The target was a DUF4176 domain-containing protein from Streptococcus, of which the sequence studied may represent a single domain. The binder was a nanobody of 126 residues.

Target sequence: MKQQLPIGSVVMVKGSSQPLMIVSQFPVTTLDGQTGYFDFGAVILPSGLTGKELIFFNKEDIERLVFVGYVDVTFQDLLQRYDELIADIPYPRLTVPERAGAADEA

Starting nanobody: QVQLVESGGGLVQAGGSLRLSCAASGNLSNAVDMGWYRQTPGSQRELVATINLRDGDYAGNTNYVDSVKGRFTISGDNAKNTVYLQMSSLKPEDTAVYYCNLLKFSSSYGGYAYYWGQGTQVTVSS

Co-folded model of the target and the binder:
Amino acid sequence: MKQQLPIGSVVMVKGSSQPLMIVSQFPVTTLDGQTGYFDFGAVILPSGLTGKELIFFNKEDIERLVFVGYVDVTFQDLLQRYDELIADIPYPRLTVPERAGAADEA
Amino acid sequence: QVQLVESGGGLVQAGGSLRLSCAASGNLSNAVDMGWYRQTPGSQRELVATINLRDGDYAGNTNYVDSVKGRFTISGDNAKNTVYLQMSSLKPEDTAVYYCNLLKFSSSYGGYAYYWGQGTQVTVSS
Repeated sequence: MKQQLPIGSVVMVKGSSQPLMIVSQFPVTTLDGQTGYFDFGAVILPSGLTGKELIFFNKEDIERLVFVGYVDVTFQDLLQRYDELIADIPYPRLTVPERAGAADEA
Repeated sequence: QVQLVESGGGLVQAGGSLRLSCAASGNLSNAVDMGWYRQTPGSQRELVATINLRDGDYAGNTNYVDSVKGRFTISGDNAKNTVYLQMSSLKPEDTAVYYCNLLKFSSSYGGYAYYWGQGTQVTVSS
């Protein structure tokens, strides 16, 4: 995936067994002592926003787009200004490990 | 999947101390960080302290927001899967709900998963 996706988009991430719904653009978090951002934050379907879990990943981690979310003029403006918006983020972009798909969840 | 249970909050006078605990259970494979965040009404949760879990020991890679450096200490006990926040020299501005969190890689979701506890109230009176 090369483009940012709108809020409400449903995706399957590489190696994942469950669909995720995108609810956050450019979330900032701390990982391994480093503050940075991911492209997306998502909730687990069908339960949605439970307050317990958020999943972070990037465009390149998406295996399949299941549903395109809400597209309006503000989202289209975000796409047109994408490079500008990313340049203004004062943190590095974080990444998901390449070795996805290992069975670490029993 | 992952369950976090905070304890140790309460009412304390300025200058006093509290020790918060967070016990983690469930699938803790590939856990990366645990930490404490705090939130006042109308504000976003703010980072307080984090500790890296990657060596299976409390490795000493800790991180603190500037406002708590020298007053708060984060530590862990791997045998109990528990992280602590020792808070000393407490000030009224430390009053907040304190949330424990855990970050791990999840192959089931294909990304980094944040898990949160329910929070524990800390109230510092002047």

Residues are numbered sequentially along each chain, not by an antibody scheme. All structures and binding effects described here were computed, and none is an experimental finding.

The site comprised a target strand and its neighbouring loops. In the starting design, the nanobody's CDR3 formed backbone hydrogen bonds with target Lys52, Leu54 and Phe56, the first through the adjoining framework, and its aromatic side chains lay against target Leu31, Phe38, Ile44, Ile55 and Val96. CDR1 and CDR2 met the loop carrying target Asp32, while CDR1 and CDR3 reached the acidic C-terminal tail. Each design below was made from, and compared with, the best one so far, called the working design.

## Positions 105 and 108

The first design changed CDR3 phenylalanine 105 to tyrosine and serine 108 to lysine, and predicted affinity increased. Tyr105 stayed against target Val96 and exchanged target Ala100 for Pro97 and Ala102. Lys108 kept the backbone hydrogen bond to target Ser16 and added packing against target Glu105, where a positive charge plausibly suited the acidic tail. Both replacements were carried forward, their contributions unseparated.

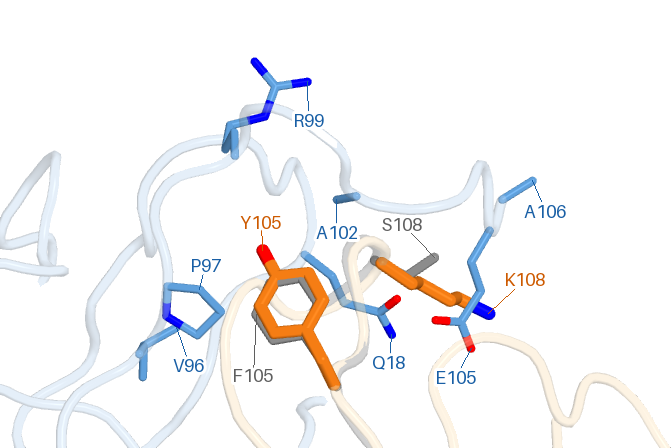
Phenylalanine 105 to tyrosine and serine 108 to lysine near target Val96, Pro97 and Glu105, with old side chains gray, new ones orange and target residues blue. Dashes in these pictures mark polar contacts in a single prediction; some don't hold up in repeat predictions, and the text doesn't count them.

## Positions 107, 112 and 113

Changing serine 107 to histidine, tyrosine 112 to tryptophan and alanine 113 to tyrosine in CDR3 gave a far poorer predicted binder. No reliable complex was modelled, so the cause was unclear. Tyr112 had lain among target Leu31, Phe38, Val96 and Pro97, while Ala113 had only grazed target Leu54 and Ile55.

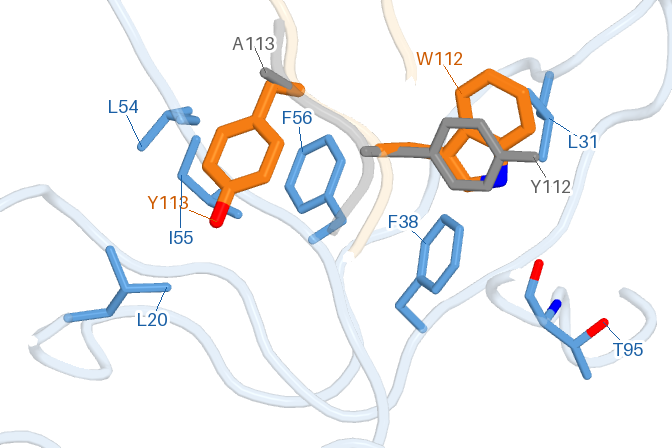
Tyrosine 112 to tryptophan and alanine 113 to tyrosine, overlaid on the earlier pose beside target Phe38, Leu54 and Ile55.

## Position 107

Serine 107 to histidine alone left predicted affinity essentially unchanged. The serine had by now only brushed the target's tail; histidine rested against target Gly101, and binder Tyr115 gained a hydrogen bond to target Glu53. The replacement was not retained.

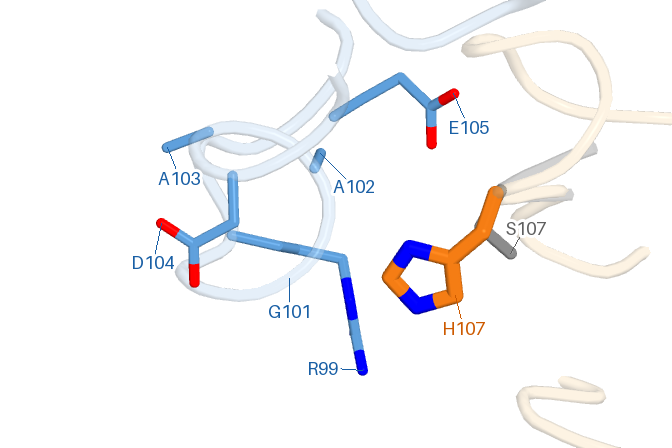
Serine 107 to histidine beside target Gly101 and Asp104.

## Positions 113 and 114

Predicted affinity decreased sharply with alanine 113 to tyrosine and tyrosine 114 to leucine. Tyr114 had contacted target Thr29, Thr30 and Phe56 and paired with the backbone of target Leu54, but the variant could not be placed with confidence. Tyr113 was common to both steep losses, suggesting that a ring might not fit against the target strand.

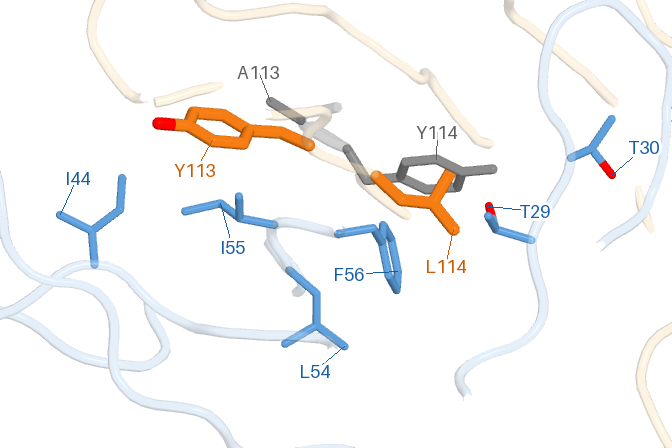
Alanine 113 to tyrosine and tyrosine 114 to leucine near target Thr29, Leu54 and Phe56.

## Positions 32, 56 and 107

Valine 32 to alanine in CDR1, glycine 56 to proline in CDR2 and serine 107 to histidine together made a better predicted binder. Ala32 largely withdrew from target Leu31 and Asp32, while binder Asp33 settled against both and bonded to the backbone of target Gly33, perhaps using the vacated space. Pro56, like the glycine, made no lasting contact, and His107 lay against target Ala102. Binder Asn52 lost its hydrogen bond to target Asp32, and binder Tyr114 left target Thr29. All three replacements entered the working design, though none could be credited individually.

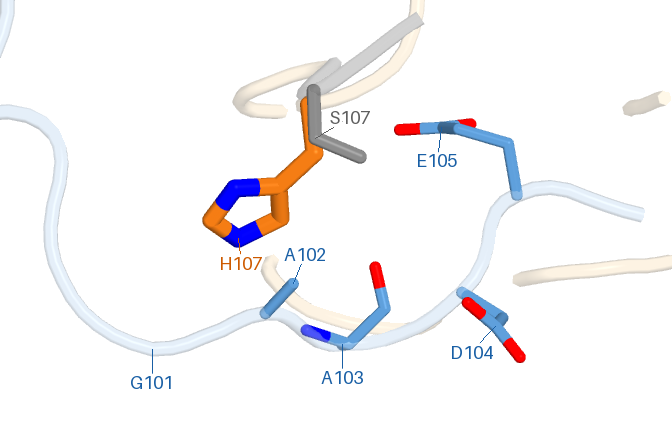
Serine 107 to histidine beside target Ala102.

## Positions 33 and 111

With aspartate 33 to proline in CDR1 and glycine 111 to arginine in CDR3, predicted affinity fell steeply and no dependable pose remained. Proline could have disturbed the fit against target Leu31 to Gly33. Equally, arginine may have been too large where glycine had skimmed target Ile55, Phe56 and Val96.

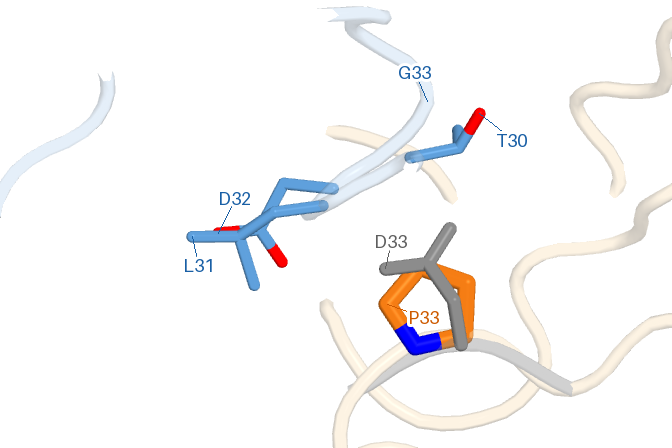
Aspartate 33 to proline, overlaid on the earlier pose beside target Leu31, Asp32 and Gly33.

## Position 107 revisited

Reverting histidine 107 to serine made no appreciable difference to predicted affinity. Packing against target Ala102 faded to a light touch, and binder Tyr114 recovered its hydrogen bond to target Thr29. The preceding gain therefore probably owed more to Ala32, Pro56 or both. The working design kept histidine.

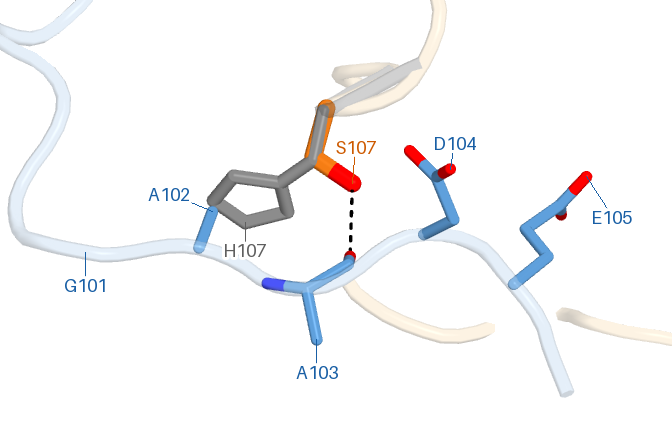
Histidine 107 to serine near target Ala102 and Asp104.

## Position 33

Aspartate 33 to phenylalanine produced a much poorer predicted binder, without a credible pose. The replacement removed a negative charge near target Asp32, but a large nonpolar ring was probably ill suited to a spot where aspartate had hydrogen-bonded to the target's backbone.

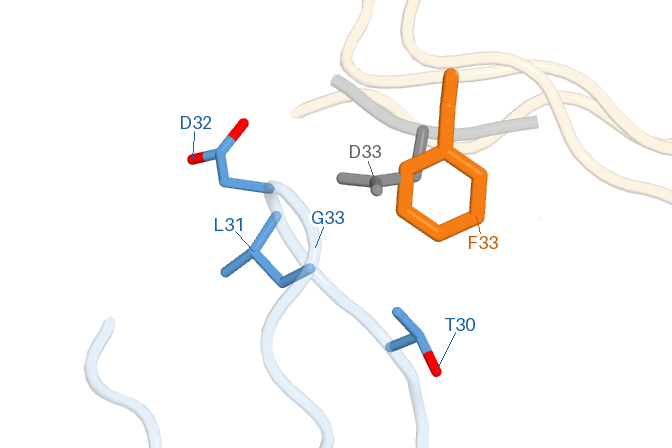
Aspartate 33 to phenylalanine beside target Leu31, Asp32 and Gly33.

## Position 112

Predicted affinity decreased greatly on changing tyrosine 112 to arginine, and the binding mode became uncertain. Target Leu31, Phe38, Val96 and Pro97 had given the ring nonpolar surroundings, which presumably could not compensate for burying a charge.

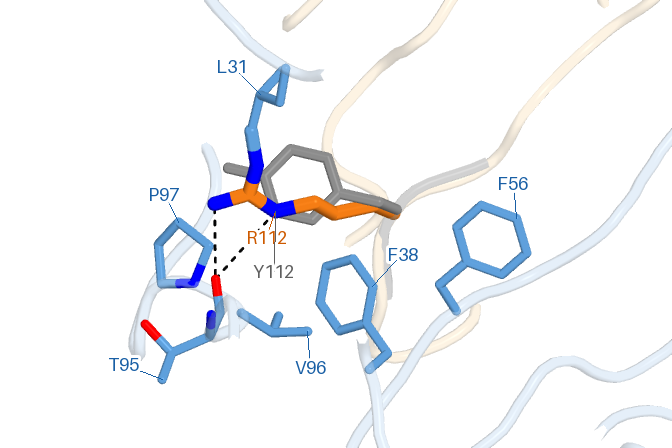
Tyrosine 112 to arginine among target Leu31, Phe38, Val96 and Pro97.

## A β-branched residue at 107

Histidine 107 to threonine gave a comparable predicted binder and was not adopted. Threonine only grazed the tail, giving up the packing against target Ala102. The position seemed indifferent among these polar side chains.

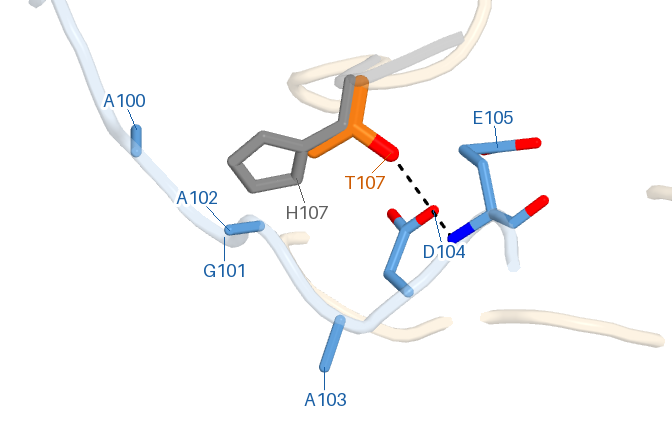
Histidine 107 to threonine near target Ala102, Asp104 and Glu105.

## Positions 106 and 107

The combination of serine 106 to tyrosine and histidine 107 to phenylalanine was a far poorer predicted binder, with no trustworthy pose. Ser106 had no consistent target contact in the working design and His107 touched target Ala102, so lost contacts explained little. Adjacent large rings may have crowded the tail or reshaped CDR3.

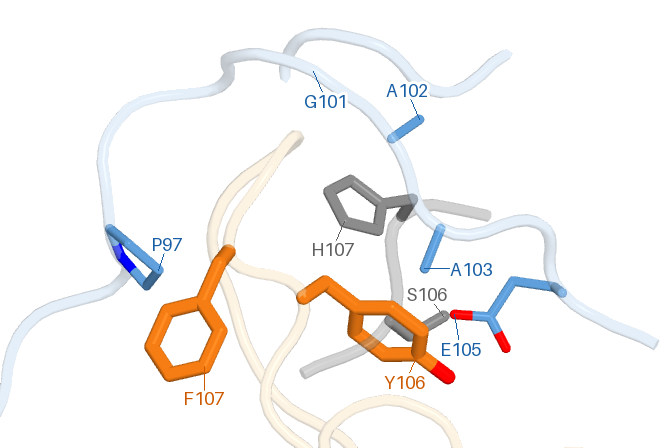
Serine 106 to tyrosine and histidine 107 to phenylalanine, overlaid on the earlier pose near target Ala102 and Glu105.

## Positions 104, 109 and 112

Changing lysine 104 to glutamine, tyrosine 109 to asparagine and tyrosine 112 to phenylalanine decreased predicted affinity. Neither residue at 104 held a persistent contact, and Phe112 preserved the tyrosine's interactions. Asn109 still met target Ile44 and Ile55 but no longer target Gln18, and binder Asp33 stopped packing against target Asp32. Reduced coverage at 109 was a plausible but unisolated cause.

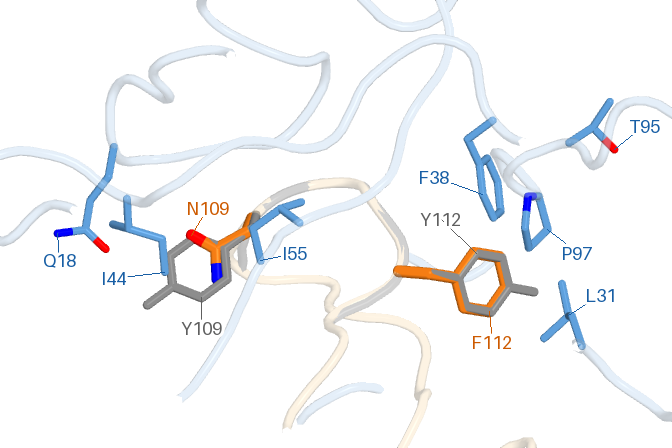
Tyrosine 109 to asparagine and tyrosine 112 to phenylalanine near target Gln18, Phe38, Ile44 and Ile55.

## An amide at 33

Predicted affinity held steady with aspartate 33 to asparagine, which was not kept. Asparagine merely brushed target Thr30, giving up the packing and hydrogen bonds along target Leu31 to Gly33. Relief of the repulsion from target Asp32 may have offset that loss.

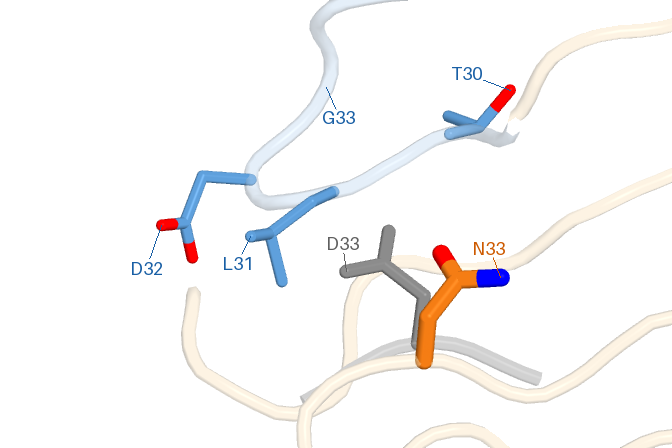
Aspartate 33 to asparagine beside target Thr30 and Asp32.

## Position 112 revisited

Tyrosine 112 to tryptophan, now alone, increased predicted affinity. The indole kept target Leu31, Phe38 and Val96, exchanged target Pro97 for Glu98 and added a hydrogen bond to the backbone of target Val96; pairing with target Phe56 persisted. Binder Arg54 gained a salt bridge to target Glu98, although binder Tyr105 left target Pro97. A larger ring bearing a donor apparently suited this pocket, and Trp112 joined the working design.

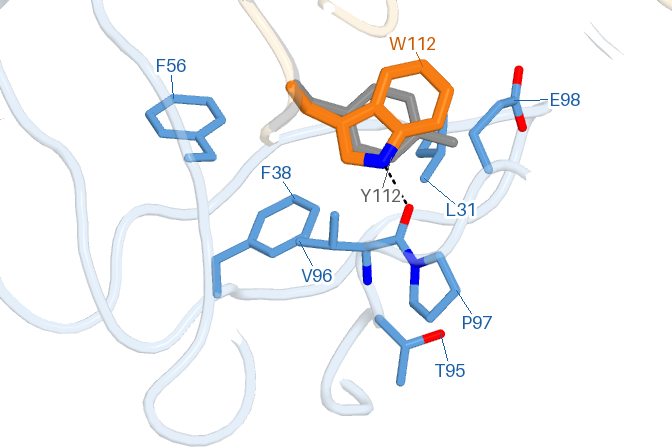
Tyrosine 112 to tryptophan among target Leu31, Phe38, Val96 and Glu98.

## Positions 30, 52 and 111

Asparagine 30 to serine in CDR1, asparagine 52 to histidine in CDR2 and glycine 111 to proline yielded a much poorer predicted binder that could not be reliably positioned. Asn30 had scarcely touched target Glu98, whereas Asn52 had been bonding to the backbone of target Asp32. Losing that bond, or constraining the backbone at 111, could each have been responsible.

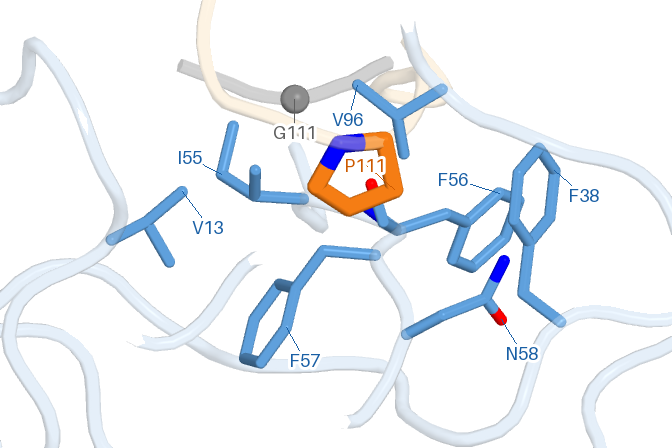
Glycine 111 to proline, overlaid on the earlier pose near target Ile55, Phe56 and Val96.

## Position 54

Arginine 54 to tyrosine in CDR2 caused a large decrease in predicted affinity and left no convincing pose. Arginine had formed salt bridges with target Asp32 and Glu98, linking two acidic loops as a neutral ring presumably could not.

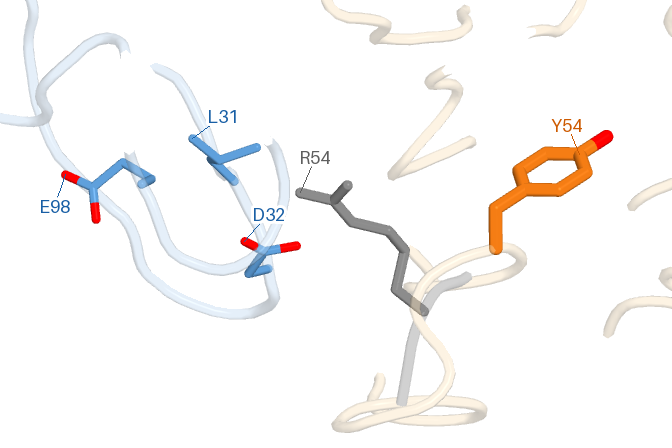
Arginine 54 to tyrosine near target Asp32 and Glu98.

## Position 52

Asparagine 52 to aspartate was also a far poorer predicted binder. Packing against target Asp32 remained, but the hydrogen bond to its backbone gave way to an encounter between negative charges. A new salt bridge from binder Lys104 to target Asp104 evidently did not compensate.

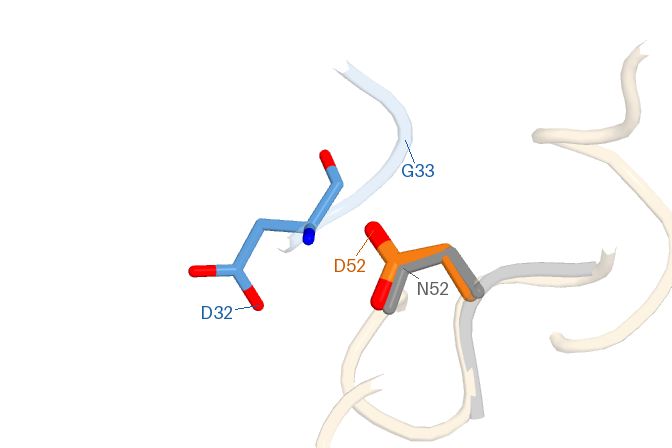
Asparagine 52 to aspartate beside target Asp32 and Gly33.

## An aliphatic residue at 52

When asparagine 52 was changed to leucine, predicted affinity again dropped heavily. Leucine touched target Asp32 without bonding to it. Binder Arg54 lost target Glu98, and binder Trp112 traded its hydrogen bond to target Val96 for packing against target Pro97. Since a neutral residue also fared badly, the amide's hydrogen bond probably mattered in itself.

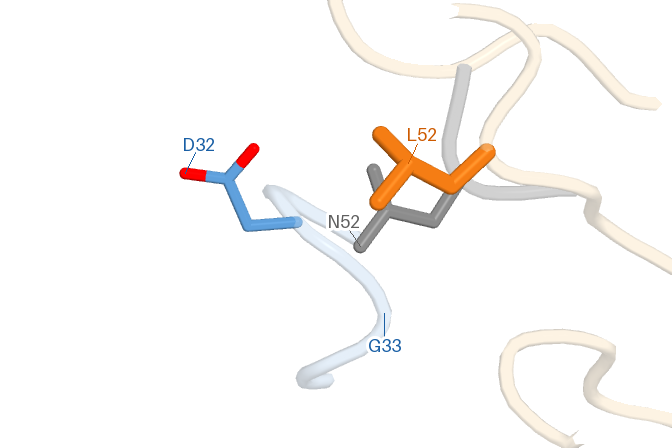
Asparagine 52 to leucine beside target Asp32 and Gly33.

## Position 114

Tyrosine 114 to leucine by itself gave a better predicted binder and was retained. Leucine preserved backbone pairing with target Leu54 and packing against target Phe56, while shedding side-chain packing against target Thr29 and Leu54. Binder His107 gained hydrogen bonds and packing with target Asp104, though the local contacts did not explain the improvement. As both Leu114 and Trp112 had now helped singly, Tyr113 was the likeliest cause of their earlier losses.

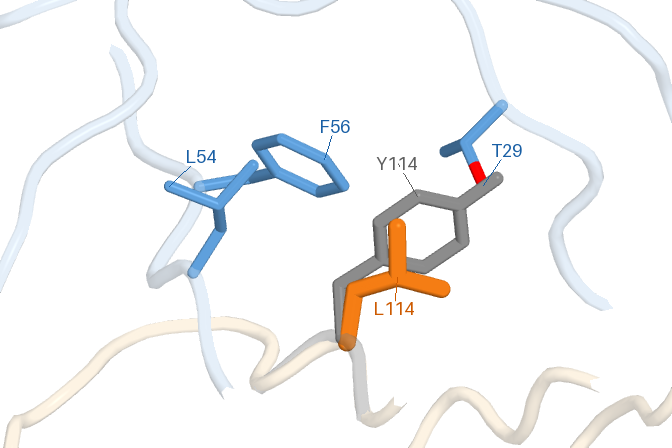
Tyrosine 114 to leucine near target Thr29, Leu54 and Phe56.

## What the predictions favored

This last design was the best overall, a far better predicted binder than the start, with a confidently modelled interface. It carried Ala32, Pro56, Tyr105, His107, Lys108, Trp112 and Leu114.

Final nanobody: QVQLVESGGGLVQAGGSLRLSCAASGNLSNAADMGWYRQTPGSQRELVATINLRDPDYAGNTNYVDSVKGRFTISGDNAKNTVYLQMSSLKPEDTAVYYCNLLKYSHKYGGWALYWGQGTQVTVSS

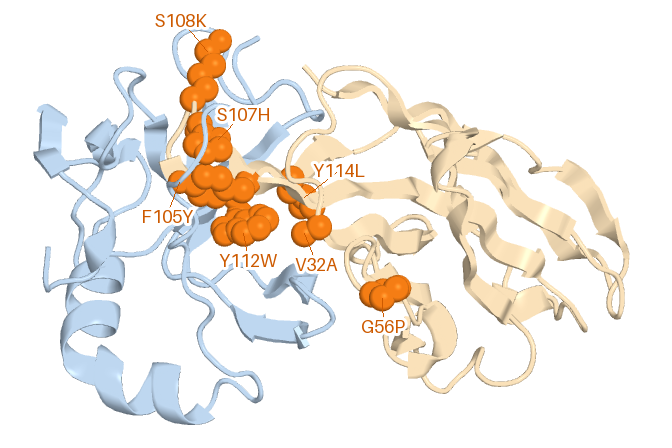
The final complex, with the target pale blue, the nanobody pale orange and side chains differing from the start as orange spheres.

The predictions favored a binder that paired its backbone with the target strand through positions 112, 114 and 116 and covered the adjacent nonpolar surface. Position 112 needed an aromatic side chain, preferably tryptophan, against target Leu31, Phe38 and Val96. Leucine was preferred to tyrosine at 114, and the best design had tyrosines at 105 and 109. Around target Asp32, the predictions favored a neutral amide at 52, arginine at 54 and a small polar residue at 33. Position 107 accepted serine, threonine or histidine.

The replacements to avoid were arginine at 112, phenylalanine at 33, aspartate or leucine at 52 and tyrosine at 54. Tyrosine at 113, proline at 33, replacement of Gly111, asparagine at 109 and paired large rings at 106 and 107 were also suspect, though each was seen only in combination.